The target is a bacterial sterol-binding domain protein.

Target sequence: MTTEEVFHELKNRLAGKTPDQLANSQGTYQFNLSGDDGAQYYVTVTPSGATVEAGTAPAPGVTISMTAADFKALAGGQLNPMSAFMSGKLSVAGDMGLALKLQTLIS

Starting antibody Fv (heavy chain H: and light chain L:, each numbered sequentially): VH: QVQLQQSGPRLVRPSQTLSLTCAISGDSISRPFALNSWIRQSPSRGLEWLGRTFYYGRWSNDYAVSVKSRITVNPDTSRNQFTLQLNSVTPEDTALYYCARRVTGREGRRKIYWGQGTLVTVSS VL: QSALTQPASVSGSPGQSITISCTGTSSDIGRYNHVTWYQQHPDKAPKVLLYYPSGRASGVSSRFSGSKSGNTASLTISGLQAEDQADYHCSSVDSSGLLVFGGGTKLTVL

All structures and binding outcomes described here were predicted by a computational model rather than measured.

## Step 1: H:L35M + H:T104W

The first variant, H:L35M + H:T104W, was predicted to bind far more weakly than the starting design. Both original side chains only grazed the target: H:L35, in CDR-H1, lay near M82 and M86, and H:T104, in CDR-H3, near F85, V92 and M96.

The variant could not be placed on the target with confidence, so its contacts are unknown. A light touch does not always mean there is room to grow, and tryptophan may have been too large, although the methionine could share the blame.

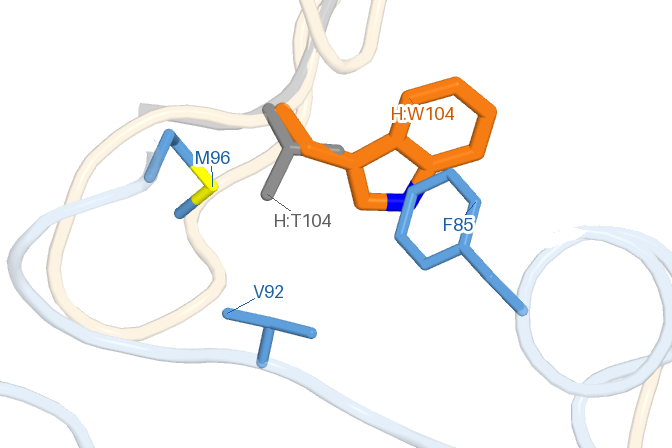
H:T104W overlaid on the earlier design's pose, with the old side chain in gray, the new one in orange and target residues F85, V92 and M96 in blue. Throughout, dashed lines are the polar contacts of just the one model drawn; some don't hold up in repeat predictions, and the text doesn't count them.

## Step 2: H:F33R + H:F54W

H:F33R + H:F54W came out far behind the start in the prediction. H:F33, in CDR-H1, had rested against a hydrophobic patch formed by the target's helical residues M82, F85, A99 and L100. H:F54, in CDR-H2, had covered target M82 and M86.

No reliable binding mode emerged for the variant. Arginine would bring a charge into a greasy patch with nothing to neutralize it, and tryptophan would need more space beside the methionines. Either could account for the loss.

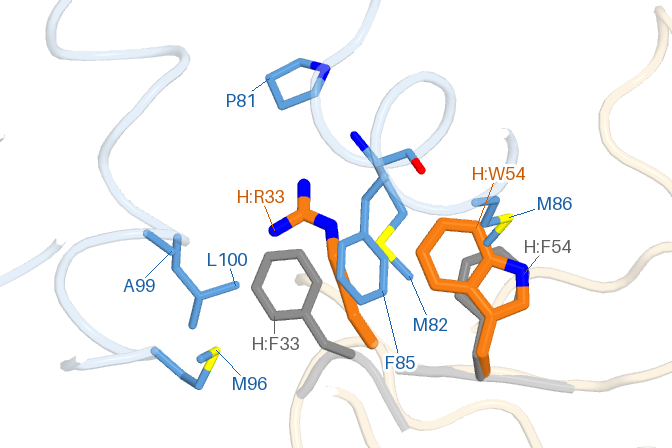
H:F33R + H:F54W overlaid on the earlier design's pose, among target residues including M82, F85, M86 and L100.

## Step 3: H:R102F + L:Y32F

The pair H:R102F + L:Y32F underperformed the starting design in silico. In CDR-H3, H:R102 had just brushed target F85, while L:Y32, in CDR-L1, had leaned on target S87 and K89.

A new aromatic ring near F85 looks reasonable on paper, but the modelled complex was too uncertain to show any such pairing. The light chain substitution also removed a hydroxyl that may suit its polar neighbors. The two effects could not be separated.

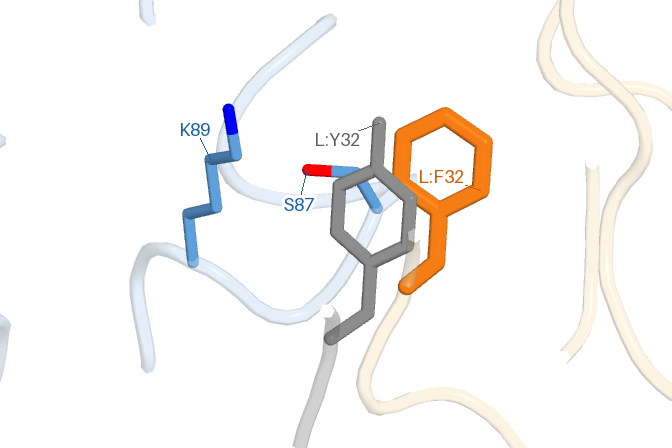
L:Y32F beside target residues S87 and K89.

## Step 4: L:V93H

On its own, L:V93H was expected to reduce affinity sharply. The valine, in CDR-L3, had sat against target S87, and with histidine there the antibody had no dependable placement. A larger, more polar ring probably fitted poorly where a compact side chain had met the target's helix.

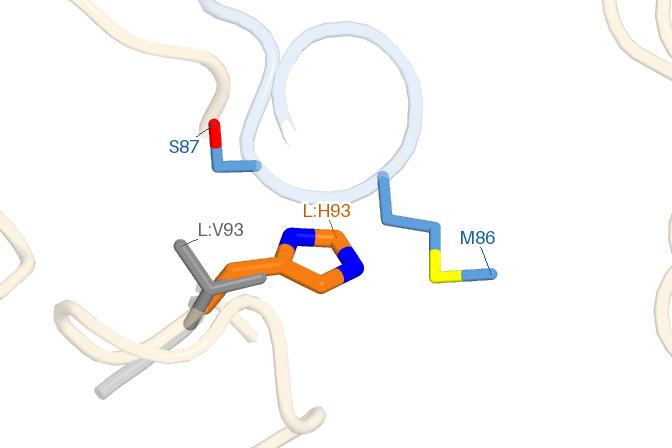
L:V93H overlaid on the earlier design's pose, near target M86 and S87.

## Step 5: H:F33I

The single substitution H:F33I fell far behind the start in the prediction. Phenylalanine had reached target M82, F85, A99 and L100, whereas the isoleucine variant gave no trustworthy complex.

Isoleucine is also hydrophobic, so greasiness alone was apparently not enough. The patch seems to need the reach and flat face of a ring, which a shorter, branched side chain cannot supply.

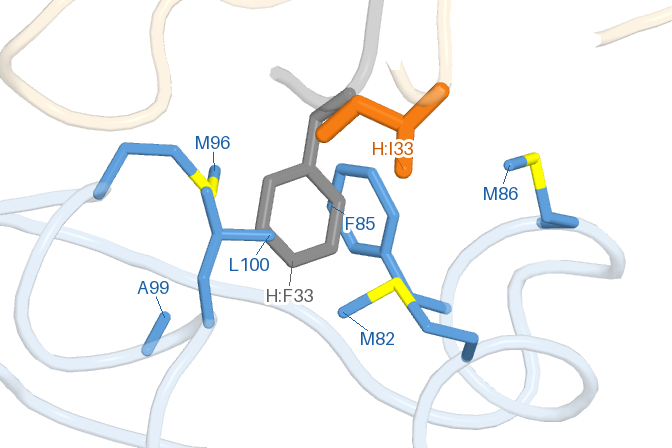
H:F33I among target residues M82, F85, M86, M96, A99 and L100.

## Step 6: H:T104F

With H:T104F, the antibody was predicted to bind much more weakly, and the start remained the best design so far. Threonine had made only glancing contact with target F85, V92 and M96. Phenylalanine matches those residues chemically, yet the variant's position on the target was left unresolved. Together with step 1, this suggested that there was little room for a large ring here.

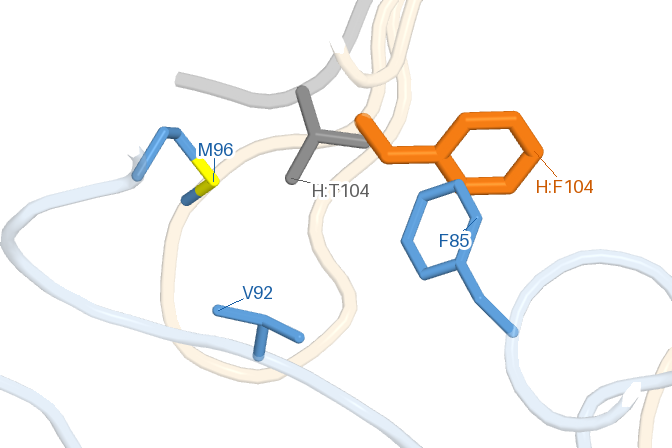
H:T104F overlaid on the earlier design's pose, near target F85, V92 and M96.

## Step 7: H:T104A + L:G97L

H:T104A + L:G97L was predicted to bind far more tightly than the start and became the best design so far. Alanine settled against target F85 and V92, which threonine had hardly touched. In CDR-L3, L:G97 had made no consistent contact, but the leucine lay across target S83, M86 and S87.

CDR-H1 gained contacts too: H:R31 with target M96, H:F33 with P81 and H:L35 with F85. H:R106 lost its contact and backbone hydrogen bond with target G94, and L:R31 was no longer close to the like charge of target K89.

The smaller residue may have let CDR-H3 sit closer while the leucine filled an empty space. Neither substitution was tested alone, so the credit belongs to the pair, and both were carried forward.

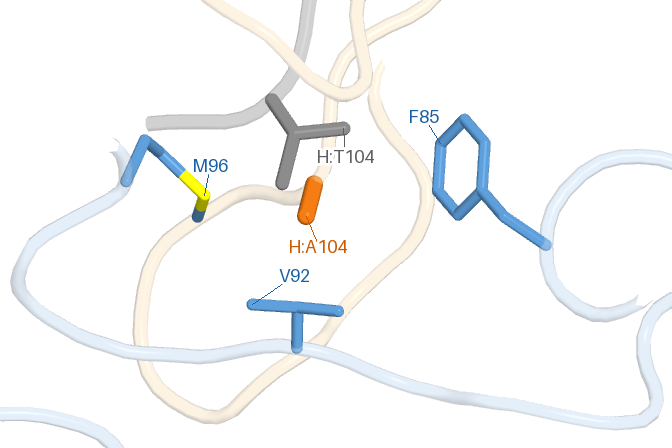
H:T104A beside target residues F85, V92 and M96.

## Step 8: L:H34N

L:H34N left predicted binding about the same as in the step 7 design and was not kept. The CDR-L1 histidine had touched target S87 and formed a hydrogen bond to the backbone of M86. Asparagine kept the S87 contact and bonded to the backbone of S87 instead. Trading one backbone hydrogen bond for another plausibly explains the even result.

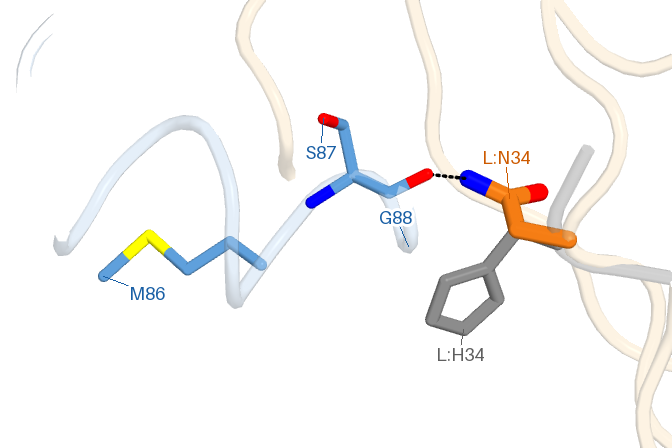
L:H34N beside target residues M86, S87 and G88.

## Step 9: H:A104W

In silico, H:A104W underperformed the best design so far by a wide margin. Like alanine, tryptophan contacted target F85 and V92, and it added L90 and S91, including a hydrogen bond to S91.

Those contacts do not explain the loss. However, every variant with a large aromatic residue at this position fared badly, which suggests that the bulk strained the loop or disturbed the fit around it. A side chain can touch more of the target and still make a poorer design.

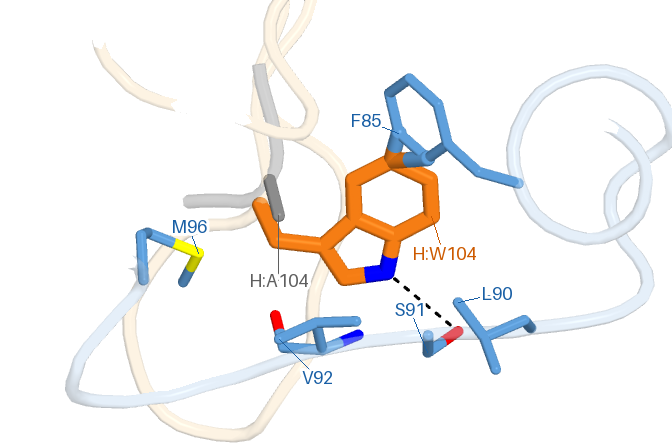
H:A104W among target residues F85, L90, S91, V92 and M96.

## Step 10: H:Y56R + L:Y32I

Combining H:Y56R + L:Y32I was expected to reduce affinity greatly. H:Y56, in CDR-H2, had lain against target M82 and L100, and L:Y32 against target S87. With both tyrosines replaced, the prediction found no convincing arrangement of the complex.

Arginine is an unlikely partner for methionine and leucine, and isoleucine may not cover S87 as a ring does. How much each contributed is unknown.

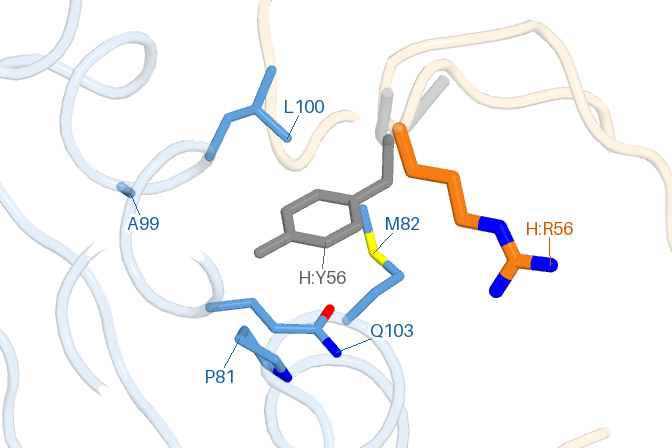
H:Y56R near target residues P81, M82, A99, L100 and Q103.

## Step 11: H:F54Y

H:F54Y came out roughly level with the best design so far in the prediction, so phenylalanine stayed. Both rings contacted target M82 and M86. Methionine side chains pack well against aromatic faces, and the added hydroxyl seemed neither to help nor to get in the way.

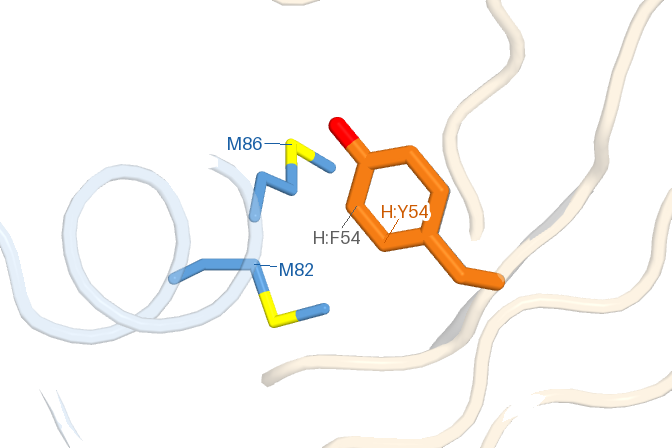
H:F54Y beside target residues M82 and M86.

## Step 12: H:F54A + H:Y56M

The variant H:F54A + H:Y56M was predicted to bind far more weakly than the step 7 design. Alanine lost the phenylalanine's hold on target M82 and M86. Methionine contacted target M82, F85 and M86, where tyrosine had bridged M82 and L100.

Elsewhere, H:F33 gained target L100 but lost P81, H:R31 lost target M96, and H:R102 lost a hydrogen bond to the backbone of target F85. A flexible methionine apparently could not make up for removing both of these CDR-H2 rings.

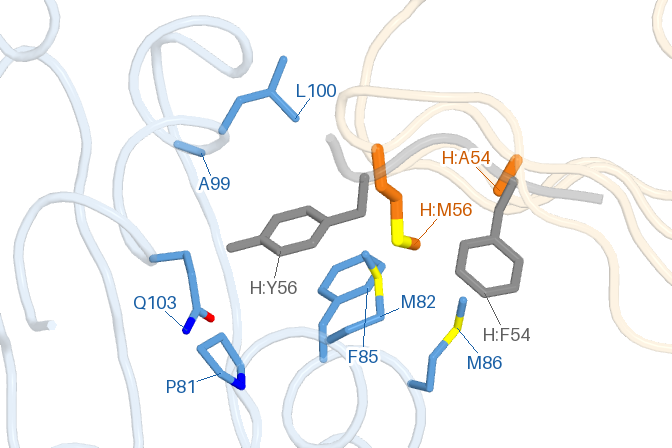
H:F54A + H:Y56M among target residues including M82, F85, M86 and L100.

## Step 13: H:R102E

The charge reversal H:R102E outperformed the step 7 design in silico and was carried forward. Arginine had touched target F85 and bonded to its backbone, while glutamate made no lasting contact with the target.

The gains appeared at other positions. H:F33 reached target L90, and H:Y56 formed hydrogen bonds to the backbone of target A99 and L100, although L:H34 lost its bond to target M86. The benefit was probably indirect, with the shorter, acidic side chain allowing the neighboring loops to settle differently.

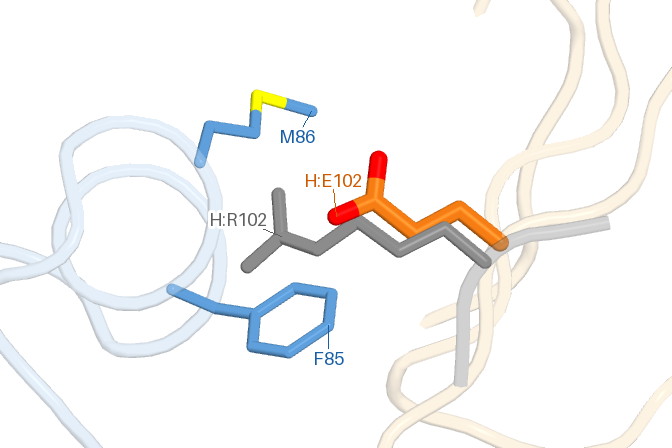
H:R102E with target residues F85 and M86.

## Step 14: H:A104S

H:A104S made little difference to predicted affinity relative to the step 13 design, and alanine was retained. In that design alanine contacted target F85. Serine preserved the contact and added a hydrogen bond to the backbone of target V92.

The new bond may only have repaid the cost of taking a hydroxyl out of water. The result also fitted the idea that small size matters most at this position.

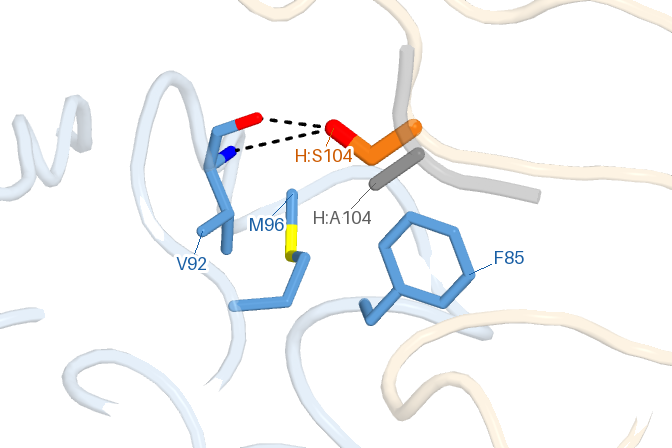
H:A104S beside target residues F85, V92 and M96.

## Step 15: H:I112W

H:I112W came out ahead of the step 13 design in the prediction and was kept. Neither isoleucine nor tryptophan at this CDR-H3 position was in regular contact with the target.

Even so, H:R110 gained a hydrogen bond to the backbone of target L90, L:H34 recovered its bond to the backbone of target M86, and L:Y52 met target G88. Tryptophan may have supported the loop or adjusted how the two chains sit together, though the contacts do not reveal a mechanism.

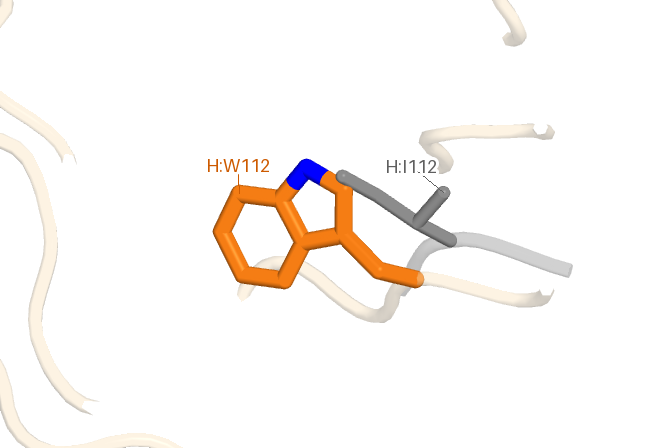
H:I112W, with no target residue close enough to be drawn.

## The final design and what the target wants

The best design overall was the step 15 variant, carrying H:R102E + H:T104A + H:I112W + L:G97L. It was predicted to bind far more tightly than the start, and its interface was modelled with confidence.

Final sequence: VH: QVQLQQSGPRLVRPSQTLSLTCAISGDSISRPFALNSWIRQSPSRGLEWLGRTFYYGRWSNDYAVSVKSRITVNPDTSRNQFTLQLNSVTPEDTALYYCAREVAGREGRRKWYWGQGTLVTVSS VL: QSALTQPASVSGSPGQSITISCTGTSSDIGRYNHVTWYQQHPDKAPKVLLYYPSGRASGVSSRFSGSKSGNTASLTISGLQAEDQADYHCSSVDSSLLLVFGGGTKLTVL

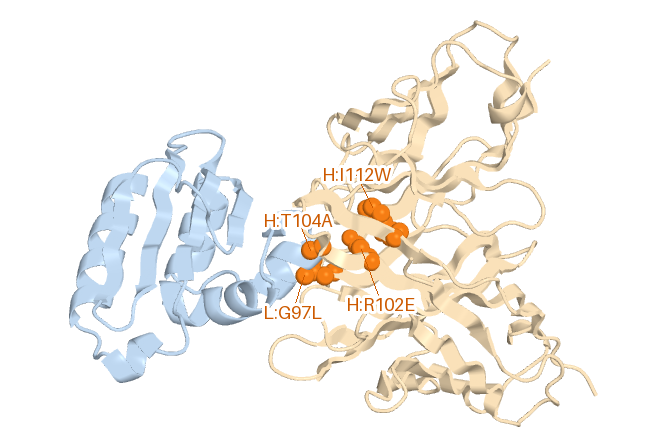
The whole final complex, with the target in pale blue, the binder in pale orange and the side chains that differ from the start as orange spheres.

The predictions favored aromatic rings over the target's hydrophobic helical surface, especially M82, F85, M86 and L100. Phenylalanine at H:33 was central, and isoleucine could not replace it. Phenylalanine and tyrosine served about equally at H:54, while tyrosine at H:56 combined packing with backbone hydrogen bonds. Leucines at H:35 and L:97 added cover around target M86, and H:104 did best with a small residue, alanine or serine, against target F85.

Around that core, the favored design formed hydrogen bonds to the target's backbone through H:R106, H:R110 and L:H34, where asparagine did about as well. L:Y32 and L:Y52 covered the target's stretch from S87 to K89. Glutamate at H:102 and tryptophan at H:112 were each expected to enhance affinity without a steady contact of their own, so positions behind the interface deserve attention too.

The predictions argued against large rings at H:104 and histidine in place of valine at L:93. On the less direct evidence of paired substitutions, they also disfavored putting arginine on the hydrophobic patch or removing the rings at H:54 and H:56 together.